# Side-chain changes in a minibinder against a GCN5 family acetyltransferase

An arginine on one of the target's β-strands offers a binder two kinds of contact: a charged tip that can form a salt bridge, and a hydrocarbon stem against which nonpolar side chains can rest. It belongs to a GCN5 family acetyltransferase from Pontibacillus, paired here with a 93-residue minibinder. All structures and binding outcomes below come from computation rather than measurement.

Target sequence: MIERLQNNLPDVAKEIIELQKRSYPIEARLLGVKKLPPMADTAEQIENTNEMFFGYREENRLLGVIGCEELREVNVLARLAVHPDYLQQGIASRLLEHLLEEVPLPLEVMTGRSNTPAIELYEKYGFHYEGDSVMTEEGIELVRLVKT

Starting binder: MSKSVERIANFVKELAKEMGFDYEAMGVKIYFEPAKSPDEPSYLVVKFEHKGLKGVLNFPKSAEEVKNLTDKEIYDIALMIYLFTHLPDPFSQ

In silico complex, binder last:
Amino acid sequence: MIERLQNNLPDVAKEIIELQKRSYPIEARLLGVKKLPPMADTAEQIENTNEMFFGYREENRLLGVIGCEELREVNVLARLAVHPDYLQQGIASRLLEHLLEEVPLPLEVMTGRSNTPAIELYEKYGFHYEGDSVMTEEGIELVRLVKT
Amino acid sequence: MSKSVERIANFVKELAKEMGFDYEAMGVKIYFEPAKSPDEPSYLVVKFEHKGLKGVLNFPKSAEEVKNLTDKEIYDIALMIYLFTHLPDPFSQ
């Protein structure tokens, strides 16, 4: 069941944070980094952001979340997290499909070149590379993908 | 050249206010790095830090290209900084 989340409610913000705490450390370890920016999020920050959240629930448990933020000229896919015990069950695909039905294009996302599952997901839904790739100080290659 | 970089930085500062990232807190630095040899490119370099993670973007640009950097190109610089703060998947890997 996919629904718009009322992240301004403390209990909902806490659910999002708990899901992120489970999902991002596993992804960080798989990619060989110590931490990721969303790992430092607080429930208060989630409560106060203008980001739009959609969640996937089974048996009243939040198993996936996708977030989108509107800029003046584009929408930004700001987060996508799935509970690690429920990976490879199509949850990320369903969340992305739902987001694409709810927000206008263009929609942009940034990810590491080495994140093949994410890139394959985005390409499946019509995202394309935009611009040159760039390198960070840590040697991570960053790519920008856009759906227009 | 210093005037061209100042123009770019000022526009990125304006865009940061609109997009909602803190240019000063992220310690954004923008500068031109000349070619090290005739066979190597020069760069427009953008450095920043967010929650302990350091980002460095190197745009291969000649001095002439930097002088003529378009508003769209400057918007894309600001957007890359913004995207760095909002990674949905672990790009800081």

In the starting model, Asp76, Met80 and Leu83 on the binder's third helix meet this arginine, Arg144, while the binder's third strand lies beside target Val134 and Glu137. Each variant is made from the current lead, initially the starting binder, and compared with it.

## Variant 1: F91W and Q93M

In the binder's terminal loop, Phe91 rests on target Leu142 and Gln93 grazes target Asn115. Mutating both leaves predicted binding about the same, and the lead stays. Trp91 now meets target Glu27, and Met93 brushes target Pro117. The tail appears to exchange one set of partners for another without net benefit.

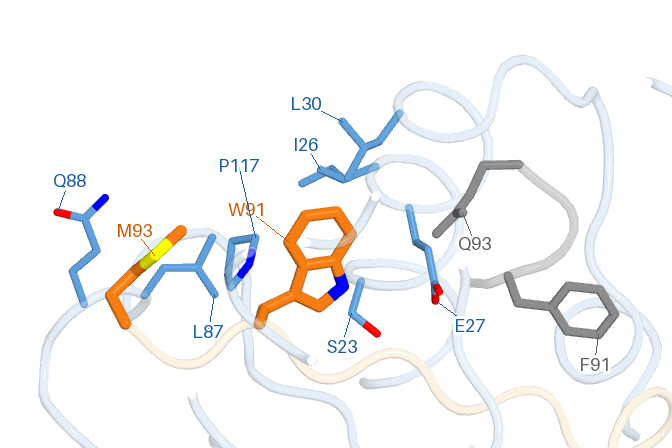
F91W and Q93M near target Glu27 and Pro117, with old side chains in gray, new ones in orange and target residues in blue. Only one of the repeated predictions is pictured each time, with dashes for its possible hydrogen bonds; the description keeps to bonds found in a majority of the models.

## Variant 2: V56M and Q93E

Binder Val56, in the third strand, touches target Glu137, whereas Gln93 has only its glancing contact. The variant is equivalent by the score and is set aside. In a shifted pose, Met56 makes a backbone hydrogen bond with Glu137, and Glu93 hydrogen-bonds to target Ser93. New hydrogen bonds need not help, since polar groups must give up water to form them.

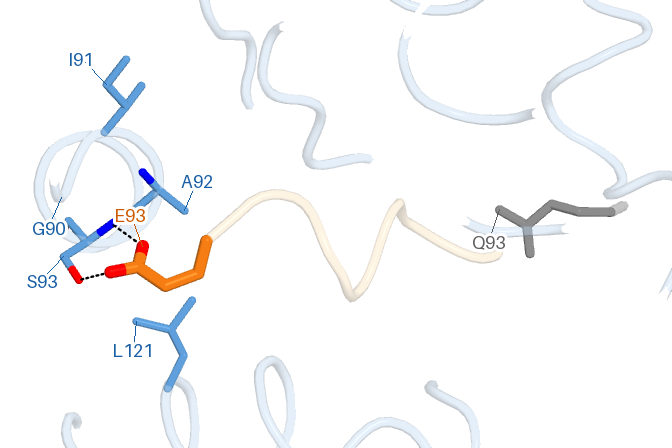
Q93E beside target Ala92 and Ser93.

## Variant 3: L57D and L83V

Binder Leu57 lies against target Val134, and Leu83 sits among target Val76, Met110 and Arg144. The result is a large predicted loss, so both leucines stay. No reliable pose emerges for inspection. Burying a charge at 57 or shortening the side chain at 83 could each be costly, but the pair cannot separate these causes.

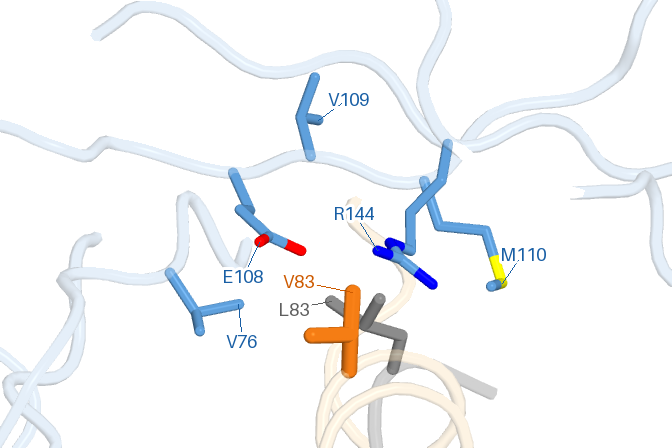
L83V with target Val76, Met110 and Arg144.

## Variant 4: H86K

His86, at the end of the binder's third helix, contacts target Glu69. Lysine here is predicted to strengthen binding, and this variant becomes the current lead. Lys86 forms a salt bridge with Glu69 and leans on target Ala78, while a shift in pose brings binder Leu79 onto target Val74. Lysine's reach and dependable positive charge probably suit the glutamate better than a mostly neutral histidine does.

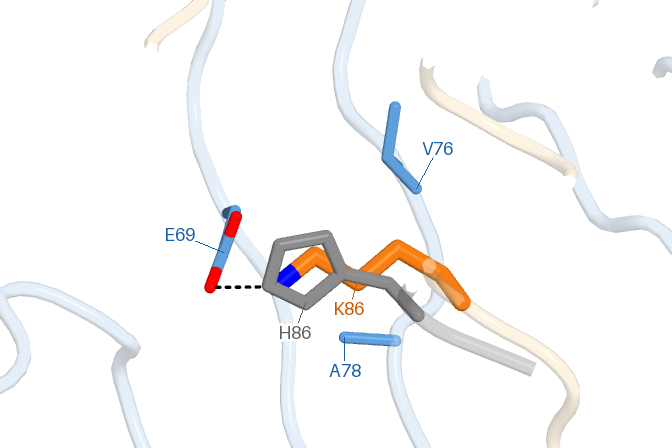
H86K with target Glu69, Val76 and Ala78.

## Variant 5: Q93S

Gln93, the binder's last residue, has no persistent target contact in the current lead. Shortening it to serine makes little difference to expected affinity, and glutamine is retained. Ser93 touches target Pro117, but a chain end may be too mobile to profit from such a contact.

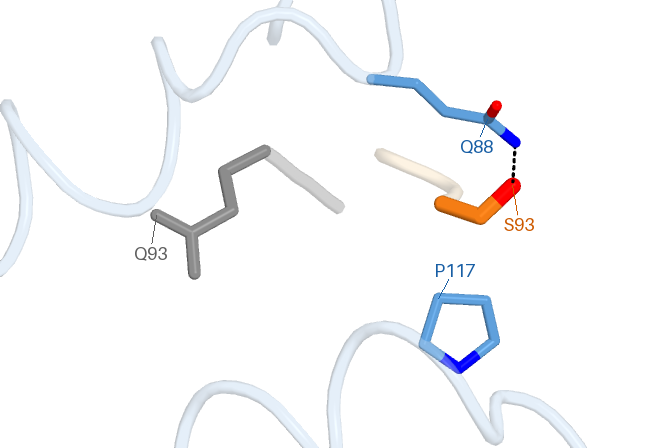
Q93S with target Gln88 and Pro117.

## Variant 6: L83H

Binder Leu83 now nestles among target Val76, Glu108, Val109, Met110 and Arg144. With histidine in its place, predicted binding is essentially unchanged, and the lead stands. His83 keeps these neighbors and adds a hydrogen bond to Glu108, which may just repay the cost of burying a polar ring.

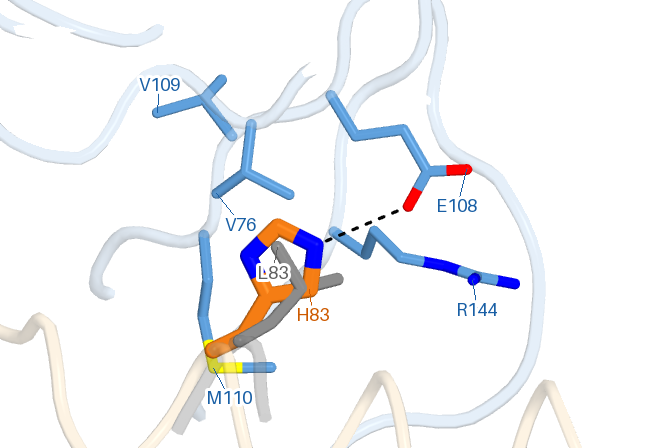
L83H among target Val76, Glu108, Met110 and Arg144.

## Variant 7: L57I and F59Y

On the binder's third strand, Leu57 contacts target Val134 and Phe59 contacts target Asp132. Together the mutations are predicted to stabilize the complex, and both are carried forward. Each position keeps its partner, but the pose shifts and binder Leu79 reaches target Glu108. Isoleucine's preference for strands or tyrosine's fit to polar surroundings might contribute, though neither mutation is tested alone.

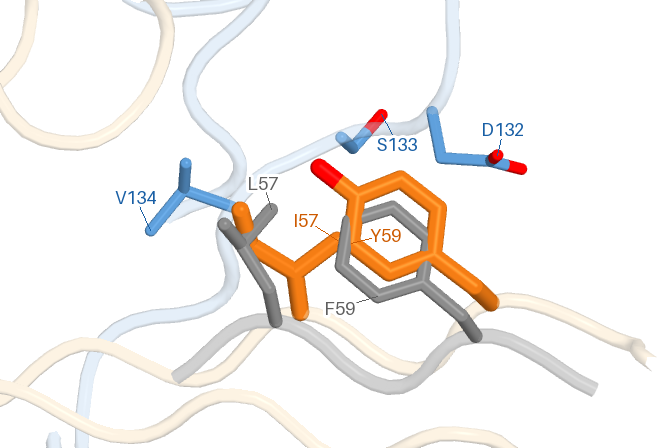
L57I and F59Y along target Asp132, Ser133 and Val134.

## Variant 8: L83Y

Tyrosine replaces binder Leu83 in the patch formed by target Val76, Glu108 to Met110, and Arg144. This is expected to reduce affinity sharply, so leucine remains. Tyr83 hydrogen-bonds to Glu108 but loses target Val109, while binder Leu79 parts from Glu108 and binder Phe84 from Met110. Histidine bonds to the same glutamate without penalty, which suggests that the larger ring pushes the helix out of register with its neighbors.

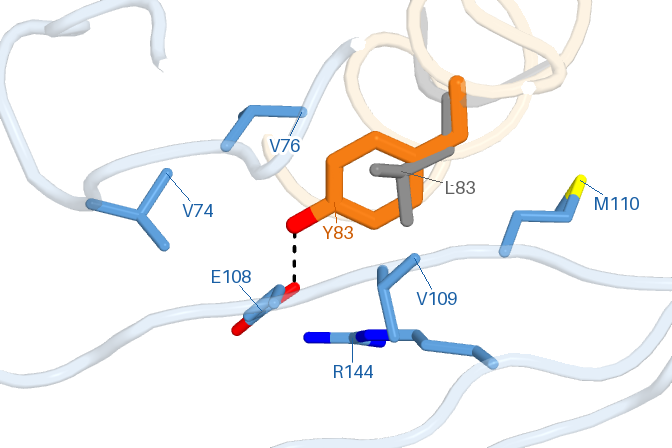
L83Y among target Val76, Glu108, Met110 and Arg144.

## Variant 9: V56T

Binder Val56 both rests against target Met135 and shares a backbone hydrogen bond with it. Threonine brings a predicted gain and joins the lead. The backbone bond survives without the packing, and in the binder's tail Pro88 meets target Arg79 and Asp89 meets the like-charged target Glu27. Threonine preserves valine's strand-friendly branching, and its hydroxyl may better suit a partly exposed position.

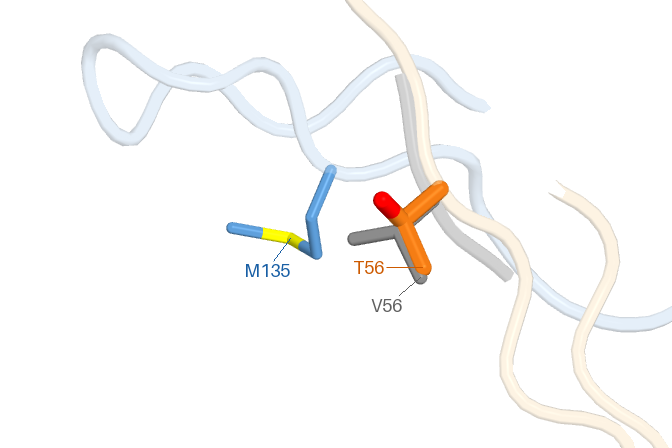
V56T beside target Met135.

## Variant 10: K54H and M80Y

Binder Lys54 lies against target Glu137, their backbones hydrogen-bonded, and Met80 covers target Met110 and Arg144. By the score this variant is far inferior, and it is dropped. His54 adds hydrogen bonds to target Glu138, and Tyr80 to the backbone of target Glu130 and Asp132. However, binder Leu53 loses target Thr136 and binder Tyr59 loses Asp132. The new bonds may come at the expense of fit along the strand, and either mutation could be responsible.

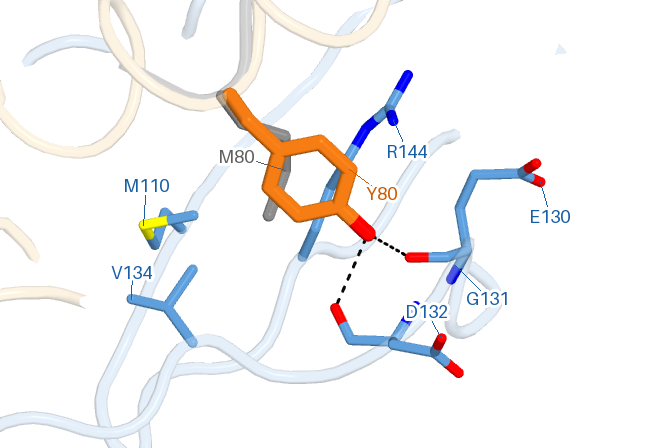
M80Y with target Met110, Glu130, Asp132, Val134 and Arg144.

## Variant 11: T56I

Binder Thr56 holds target Met135 through its backbone alone. Isoleucine is predicted to weaken binding, so threonine stays. Ile56 restores packing against Met135, yet binder Lys51, Pro88 and Asp89 lose contacts elsewhere. With valine also inferior to threonine, nonpolar contact at this position seems to be worth less than a small polar side chain.

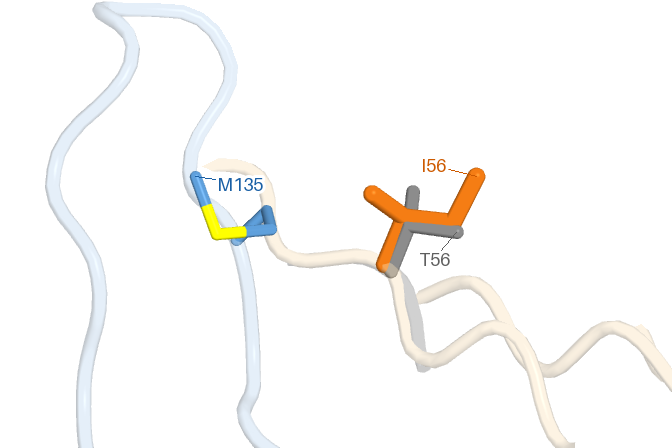
T56I beside target Met135.

## Variant 12: P88K

Pro88, in the loop after the binder's third helix, touches target Arg79. The mutation yields no clear predicted gain or loss, and the lead is unchanged. Lys88 forms a salt bridge with target Asp41 but sits near the positive Arg79, and binder Lys51, Leu79 and Leu83 give up some packing. These effects plausibly cancel.

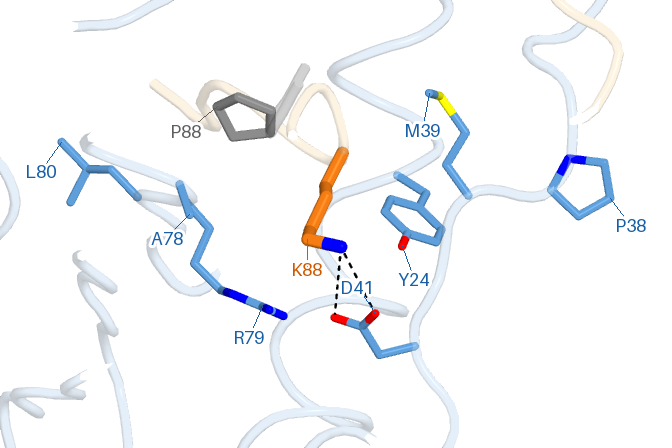
P88K with target Tyr24, Asp41 and Arg79.

## Variant 13: G55L

Gly55, in the binder's third strand, only skims target Val134, Met135 and Thr136. Leucine is predicted to destabilize the complex greatly and is not kept. It contacts Val134 and Thr136, but the backbone bond from binder Thr56 to Met135 disappears, and binder Phe48 and Leu53 lose their contacts with this stretch. Having no side chain probably lets glycine bring the strands close enough to pair.

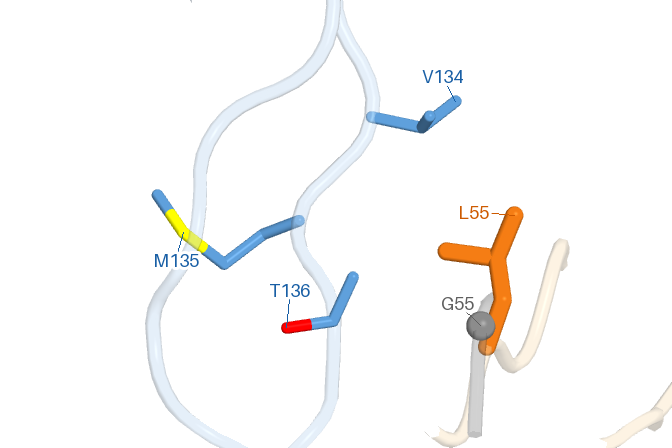
G55L against target Val134, Met135 and Thr136.

## Variant 14: Y82H and P88K

Tyr82, on the binder's third helix, hydrogen-bonds to target Glu69 and touches target Leu71 and Val76, while Pro88 rests on target Arg79. The combination is expected to enhance affinity and becomes the current lead. His82 keeps Glu69 and Leu71 but releases Val76. Lys88, still near Arg79, bridges to target Asp41 and also contacts target Tyr24. Because P88K alone makes no clear difference to the same lead, the gain appears to require His82, either by itself or by helping Lys88 settle.

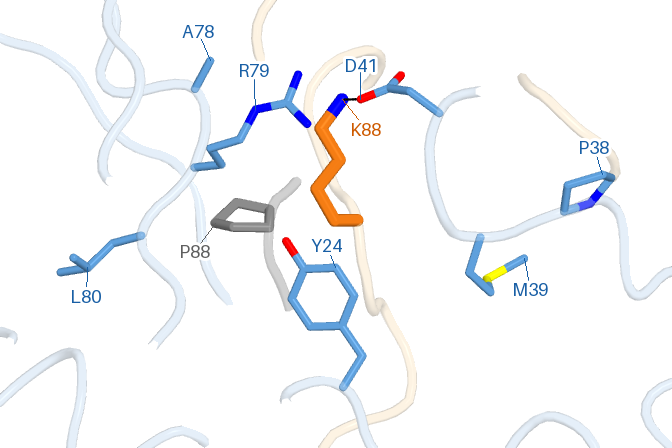
P88K in the double mutant, with target Tyr24, Asp41 and Arg79.

## Variant 15: F48L and E49D

On the binder's second strand, Phe48 reaches target Val134, whereas Glu49 has no lasting target partner. A predicted loss follows, and neither mutation is adopted. Neither new residue holds a target contact, and binder Leu79 slips off target Glu108. Losing the aromatic ring's reach is a likely cause, though an effect of Asp49 cannot be excluded.

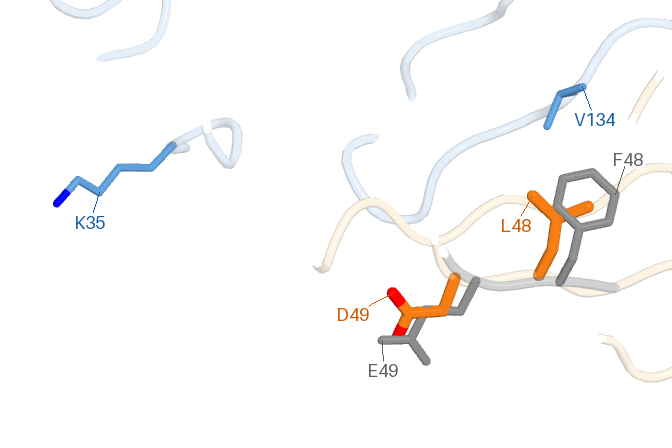
F48L and E49D with target Lys35 and Val134.

## Variant 16: P90Y

Pro90, in the binder's tail, lightly brushes target Met39 and Ile140. Tyrosine leaves the predicted stability of the complex about level, so proline stays. The ring makes only marginal contact with target Leu31 and Thr111, apparently finding no pocket to fill.

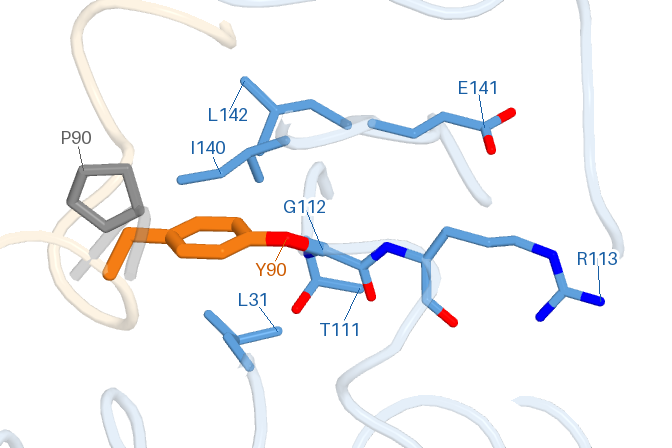
P90Y near target Leu31, Thr111 and Ile140.

## The design with V56T, L57I, F59Y, Y82H, H86K and P88K

Variant 14 is the best design overall. It is far superior to the start by the score, and its interface is predicted with confidence.

Final binder: MSKSVERIANFVKELAKEMGFDYEAMGVKIYFEPAKSPDEPSYLVVKFEHKGLKGTINYPKSAEEVKNLTDKEIYDIALMIHLFTKLKDPFSQ

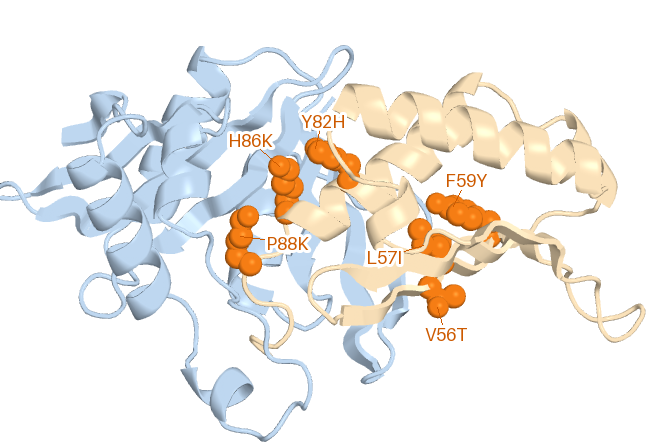
The final complex, with the target in pale blue, the binder in pale orange and side chains that differ from the start as orange spheres.

## What this target wants from a binder

The predictions favor a helix with a nonpolar center and charged ends. Binder Leu79, Met80, Leu83 and Phe84 cover the target sheet around Val74, Val76 and Met110, flanked by salt bridges from binder Asp76 to target Arg144 and from binder Lys86 to target Glu69. Histidine at binder position 82 is favored in combination with lysine at 88, which reaches target Asp41.

They also favor close strand pairing, with the backbones of binder residues 54 and 56 bonded to target Glu137 and Met135. Among the variants tried, this part of the binder does best with glycine at 55, threonine at 56, isoleucine and tyrosine together at 57 and 59, and Phe48 reaching target Val134 from the second strand.

The models argue against bulk at binder position 55, tyrosine at 83 and isoleucine at 56, as well as the pairs L57D with L83V, K54H with M80Y, and F48L with E49D. The tail mutations at 90, 91 and 93 show little predicted effect. Above all, the predictions disfavor adding a hydrogen bond or a larger side chain where it disturbs the existing packing or backbone pairing.